# Engineering a minibinder against a Frankia response regulator

The target is a putative two-component system response regulator from Frankia, possibly represented here by a single domain.

Target sequence: MDAPTALVVDDNEMLRALLGRILCAEGFRVSAAGSVEEALLLDAAAHDVLLIDLRLGGRSGADLIDELRRIDPAVTARCLVLTGAAGLDPVPAGLPVVTKPFTADELVAAVREVLRVDRGHGADRRHEADRRHEADGGYEADGGYGADGG

Starting minibinder, 63 residues: MSISEEELREIFEEAEEKLEKAGASERKMLNLLLRLYYKQKEYGERLEEFLEIMEEIIEEAKQ

Computed backbone of the complex, before any changes:
């Protein structure tokens, strides 16, 4: 289970599907979200790379990035912003950007660069998190007698 | 801006089938479908120009 994970966040179903197929063909396990809320439900901060369109219907991709920063400040090293040439959307400073329209080669290269840089920051417990918190419910210590004599 | 969601889906399904029959590799097919998607976004309401682009892309894949 070593495949890198990617989350694609884009409100257009057709583009979301195409991007997912491109990344799957490159060896990623891909999740897809159509909104900020769906991305958060999919535990967006846990993915190895996040492709985030700035236009997400009712909310901005920048809003998602801000929320992810609060969850895990290191997440910005794993974000790739997708932006439209026709839009003048503010792009968060310091994040890599792919400008629409792009080719599959340009997309894949940008995603690989994000992964390469992020691995330089040390990396990841993102695929291991599912064992730790679910297994910690085991304190049934009938620790016996309380010392509270009063 | 309201679109015929069914019509667009059918156009892309047809394009994918034709590209596959033309022998396009999966990578080439996905590149061409992505190019078709962005032409649809760029030209939006000009369906005839969009269909001409689709046919040109398919013809290119046959060569």
């Amino acid at each position: 289970m070593d495949a890198p994970t990617a989350l694609v966040v884009d409100d257009n179903e057709m583009l979301r599907a195409l991007l997912g197929r491109i990344l799957c063909a490159e060896g990623f396990r891909v999740s897809a979200a159509g909104s900020v809320e769906e991305a958060l439900l999919l535990d967006a901060a846990a993915h190895d790379v996040l492709l985030i369109d700035l236009r997400l219907g009712g909310r901005s991709g920048a809003d998602l990035i801000d929320e992810l920063r609060r969850i895990d400040p290191a997440v910005t090293a794993r974000c790739l912003v997708l932006t439209g040439a026709a839009g003048l959307d503010p792009v968060p400073a310091g994040l890599p950007v792919v400008t629409k329209p792009f080719t599959a080669d340009e997309l894949v290269a940008a995603v690989r660069e994000v992964l390469r840089v992020d691995r330089g920051h040390g990396a990841d417990r993102r695929h291991e998190a599912d064992r730790r918190h679910e297994a910690d419910g085991g304190y049934e210590a009938d620790g016996g007698y309380g010392a509270d004599g009063g | 801006m309201s679109i015929s969601e069914e019509e667009l889906r059918e156009i892309f399904e047809e394009a994918e089938e034709k590209l596959e029959k033309a022998g396009a590799s999966e990578r080439k097919m996905l590149n061409l479908l992505l190019r078709l998607y962005y032409k649809q976004k760029e030209y939006g309401e000009r369906l005839e120009e969009f269909l001409e682009i689709m046919e040109e892309i398919i013809e290119e894949a046959k060569q």

The target site combines a largely helical stretch, from N12 to E26, with the K100–T103 loop and neighboring A104. It offers nonpolar side chains, including M14, L15, L18, I22 and F102, alongside charged ones such as E13 and R21. The binder faces it with helices 1 and 2.

All structures and outcomes described here are computed from models of the interface, not measured. Each mutant is compared with the parent sequence, meaning the best design up to that point.

## 1. F12H

The F12H mutant is predicted to associate less readily than the parent sequence. Both side chains rest against target M14 from helix 1, but binder Y37 loses its contact with target L18. Histidine is smaller and more polar than phenylalanine, and probably suits this nonpolar patch less well.

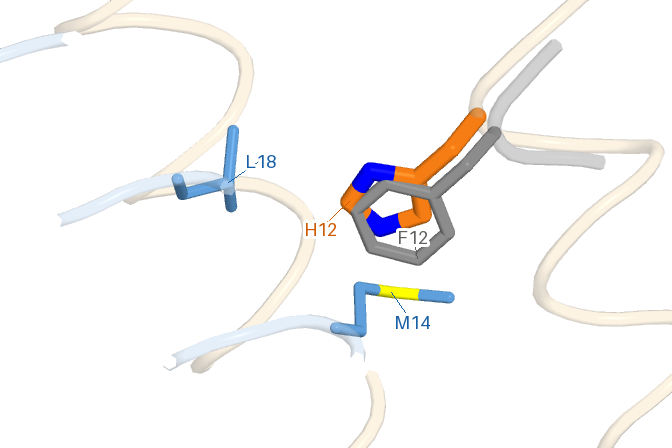
F12H near target M14 and L18, with the old side chain gray, the new one orange and target residues blue. The close-ups each come from a single predicted structure, whose polar contacts are dashed; a bond that most other predictions lack is treated as absent in the text.

## 2. L33F

L33F shows poorer predicted binding. The original leucine in helix 2 lies against target L18, whereas the phenylalanine mutant cannot be placed reliably on the target. The ring may be too bulky for the space.

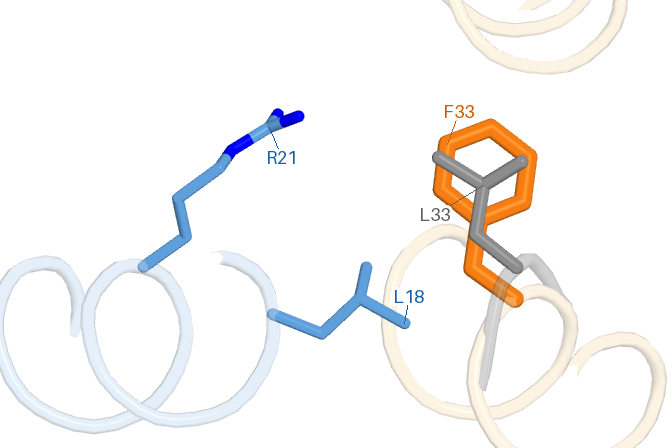
L33F with target L18 and R21.

## 3. L30H

With L30H, modelled binding stays about level. Leucine on helix 2 contacts target R21 and I22. Histidine keeps only the I22 contact, while binder R27 gains packing against target A104 and D105, which may offset the loss. The parent sequence is retained.

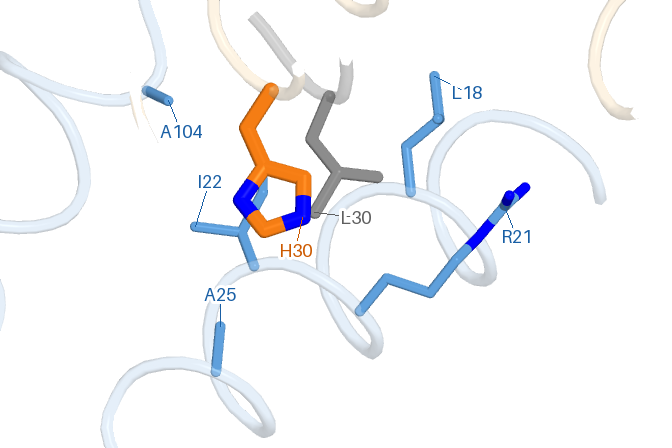
L30H among target L18, R21, I22, A25 and A104.

## 4. L33W

L33W is predicted to underperform the parent sequence by a wide margin. Replacing the leucine that meets target L18 again leaves no dependable model of the complex. Tryptophan is larger than phenylalanine and fares worse, consistent with limited room.

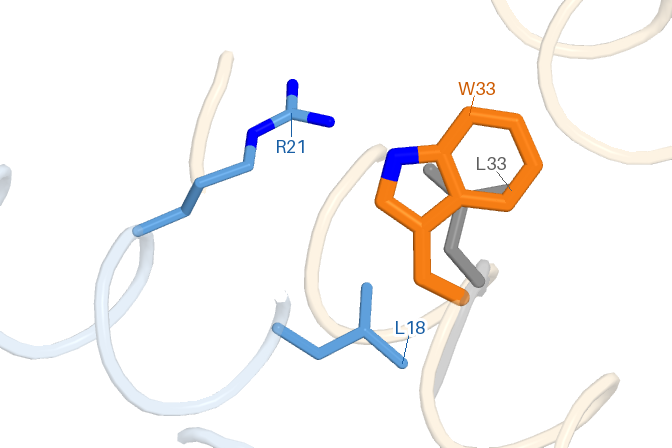
L33W beside target L18 and R21.

## 5. E16D

The E16D mutant is expected to associate about as readily as the parent sequence, and is not kept. Aspartate preserves the salt bridge from helix 1 to target R21, so a shorter side chain appears acceptable when the negative charge remains.

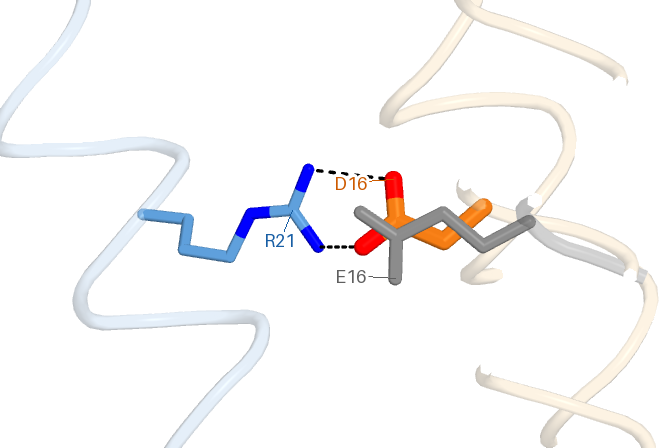
E16D and target R21.

## 6. N31M

N31M shows better predicted binding and enters the parent sequence. Asparagine on helix 2 touches target A104 and hydrogen-bonds to its backbone. Methionine keeps the packing but gives up that bond. Burying an amide costs it interactions with water, so the hydrogen bond may have offered little net benefit.

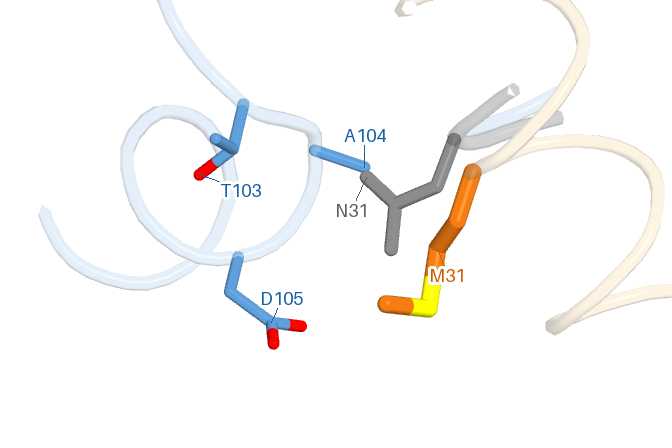
N31M near target T103, A104 and D105.

## 7. F12Y and E16Q

Together, F12Y and E16Q move computed binding downward. Tyrosine maintains the contact with target M14, while glutamine turns the salt bridge with target R21 into a hydrogen bond. Either the lost charge or the added hydroxyl could be responsible, since neither change is tested alone.

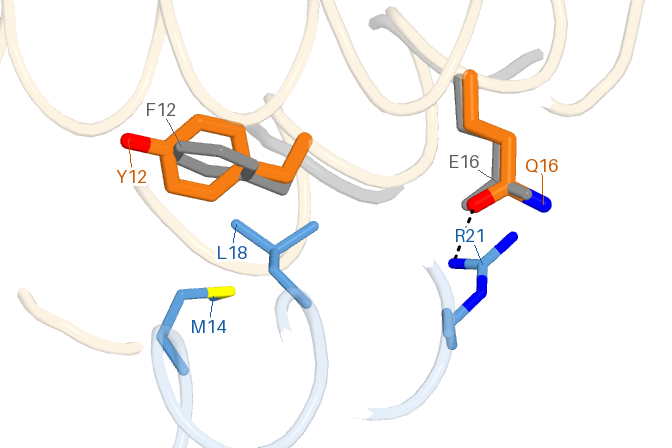
F12Y and E16Q with target M14, L18 and R21.

## 8. E16M

E16M falls short of the parent sequence in predicted binding. The salt bridge to target R21 disappears, and methionine finds no lasting contact in its place. This supports a role for the negative charge.

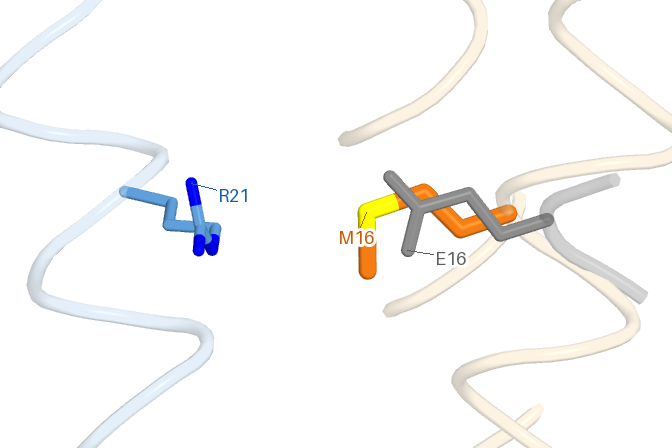
E16M with target R21.

## 9. E26L

The binder's E26L mutant is modelled to associate about as readily as the parent sequence. This helix 2 glutamate has no consistent partner on the target, and leucine only grazes target R21 and A25. The position seems too peripheral for the added nonpolar surface to matter, and the change is dropped.

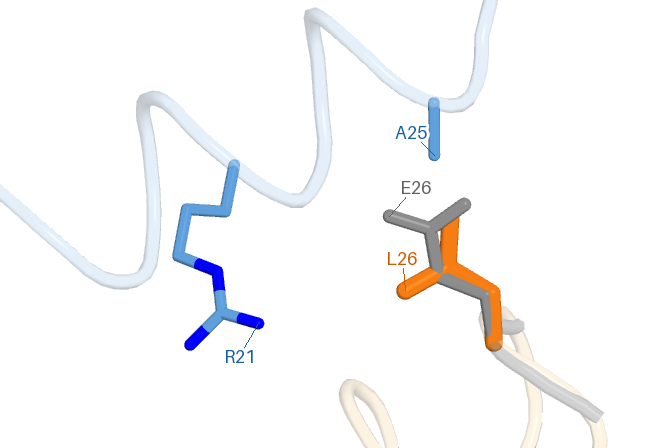
Binder change E26L near target R21 and A25.

## 10. E16K

E16K shows poorer computed binding. Lysine puts a positive charge beside target R21, replacing a salt bridge with likely repulsion. Of the replacements tried here, only aspartate retains the negative charge, and only that mutant holds level.

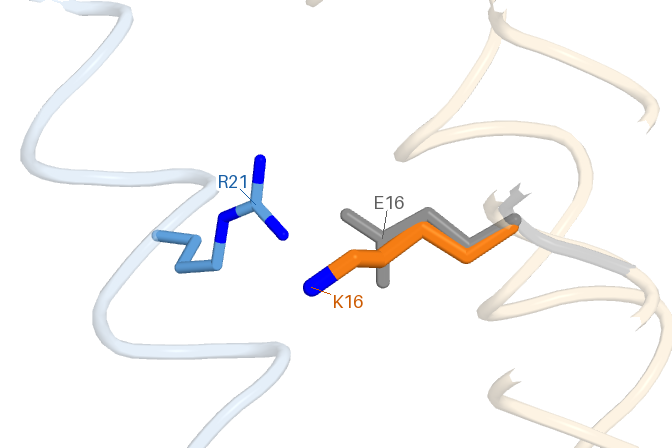
E16K beside target R21, with the old binder superimposed on the new pose.

## 11. L30I

L30I sends predicted binding sharply downward. Isoleucine still contacts target R21 and I22, but binder L34 loses its packing against target I22. New salt bridges join binder R9 to target E13 and binder E26 to target R21, while binder E5 approaches the like-charged target E13.

Isoleucine branches closer to the backbone than leucine, which may shift how helix 2 seats. The extra salt bridges apparently fail to compensate.

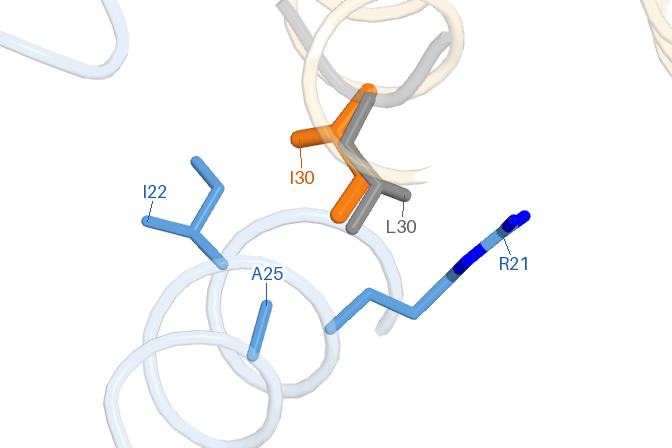
L30I with target R21, I22 and A25.

## 12. R9E and Y37F

The combination of R9E and Y37F roughly matches the parent sequence in predicted binding and is not adopted. On helix 1, arginine lightly brushes target E13 and M14, and glutamate brushes only M14. On helix 2, phenylalanine loses tyrosine's hydrogen bond to target N12 but still lies against target N12, M14, L15 and L18. The changes could each be neutral, or they could cancel.

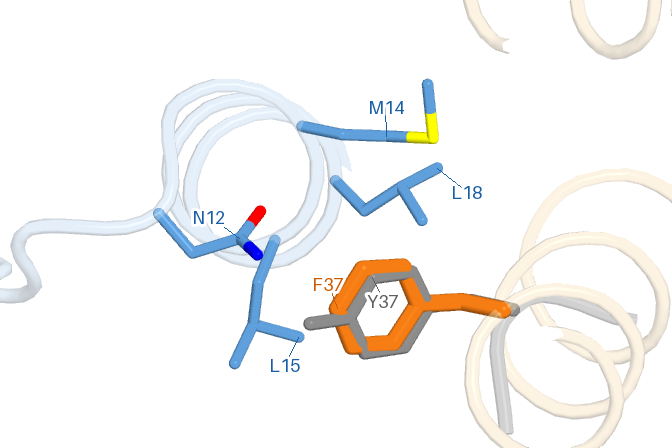
Y37F among target N12, M14, L15 and L18.

## 13. L33A

The L33A mutant is predicted to associate far less readily than the parent sequence. Alanine removes most of the side chain that meets target L18, and the binder's placement becomes uncertain. Since both larger and smaller residues fare badly, this position probably requires a close fit.

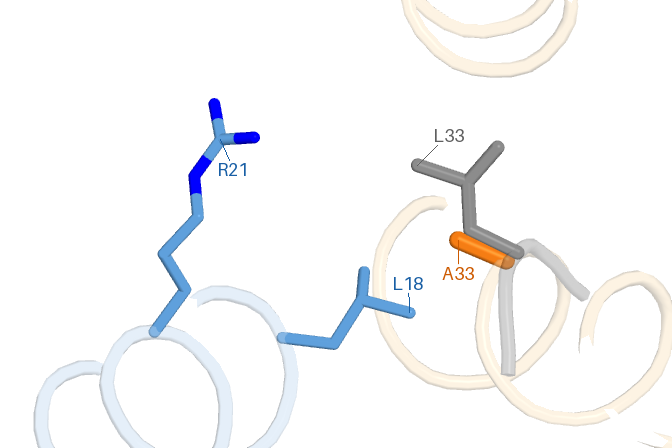
L33A near target L18 and R21.

## 14. Y38L

Y38L shows poorer modelled binding. Tyrosine on helix 2 spans target K100, P101 and F102, whereas leucine reaches only P101 and F102. Binder L34 also loses contact with target T103. A broad aromatic ring likely covers this loop better.

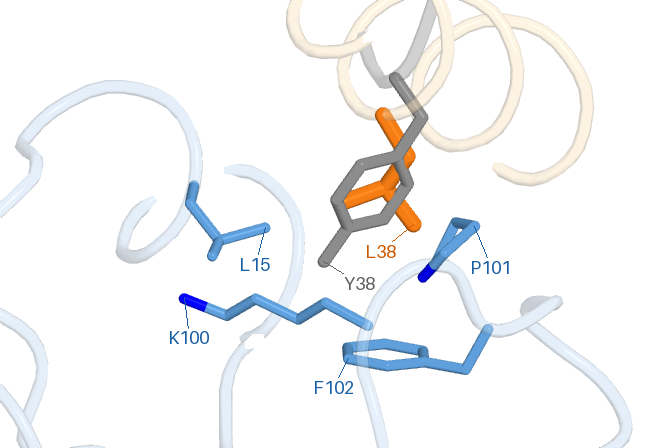
Y38L with target L15, K100, P101 and F102.

## 15. I3P and Y37F

I3P and Y37F together move predicted binding upward, and both join N31M in the parent sequence. Binder position 3 lies in a loop and makes no sustained target contact with either side chain. F37 again keeps the ring's packing while losing the hydrogen bond to target N12.

The contacts do not explain the gain. Proline might stiffen the binder's N-terminal end, but neither change can be credited alone, because the earlier Y37F mutant also carries R9E.

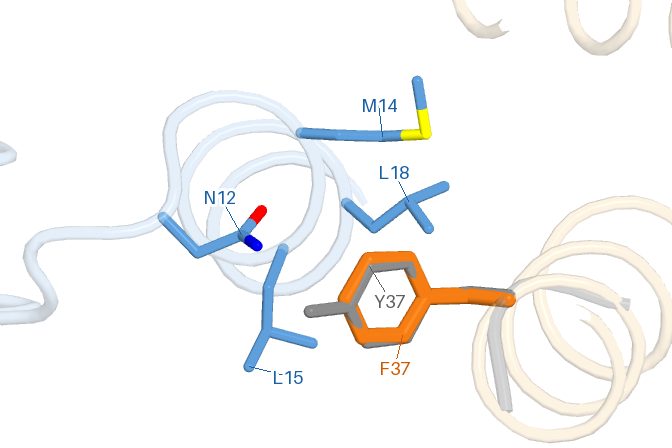
Y37F beside target N12, M14, L15 and L18.

## 16. K41Q

K41Q is computed to outperform the parent sequence and is carried forward. Both lysine and glutamine merely skim target N12 from helix 2, so the contacts offer no clear reason. Removing a positive charge at the edge of the interface may help.

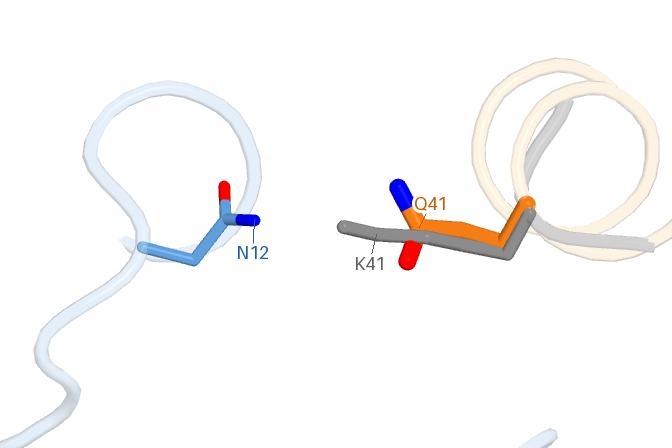
K41Q and target N12.

## 17. M31A

The M31A mutant is expected to associate about as readily as the parent sequence, so methionine stays. By this stage M31 makes only glancing contact with target A104, as does alanine. The earlier benefit of N31M may therefore owe more to removing asparagine than to methionine's bulk.

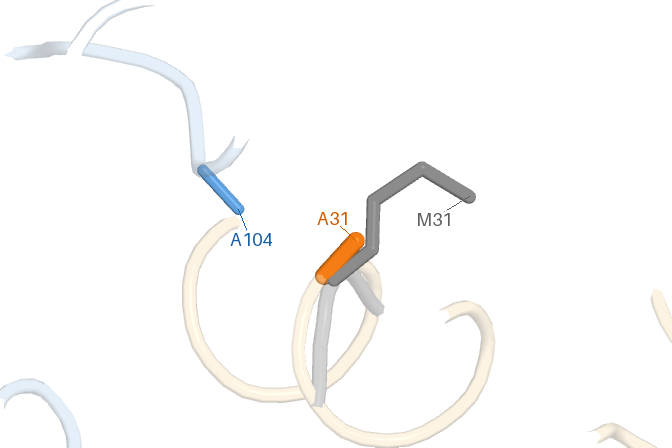
M31A with target A104.

## The final design

The best design carries I3P, N31M, Y37F and K41Q. It is predicted to bind far better than the starting minibinder, and its interface is modelled with confidence.

Final sequence: MSPSEEELREIFEEAEEKLEKAGASERKMLMLLLRLFYKQQEYGERLEEFLEIMEEIIEEAKQ

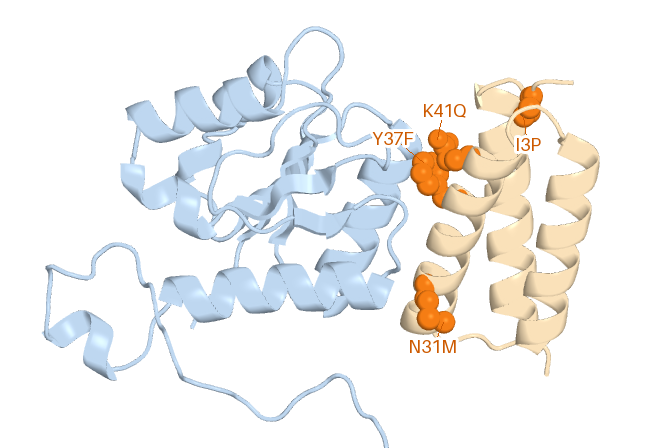
The whole final complex, with the target pale blue, the binder pale orange and side chains that differ from the start as orange spheres.

## What this target wants from a binder

The predictions favor a closely fitted nonpolar face on binder helix 2. Leucine suits position 33, against target L18, and position 30, against target R21 and I22, although histidine is tolerated at 30. Binder L34, never varied, bridges target I22 and F102–A104. Aromatic rings suit position 37, over target N12, M14, L15 and L18, where the hydroxyl appears dispensable, and position 38, along target K100–F102.

On helix 1, the models favor phenylalanine at 12 against target M14 and an acidic residue at 16 opposite target R21. At the margins, they prefer methionine or alanine at binder position 31 and glutamine over lysine at 41.

The changes to avoid most, by prediction, are enlarging or truncating binder L33 and placing isoleucine at 30. Histidine at 12, leucine at 38 and a neutral or positive residue at 16 are also disfavored.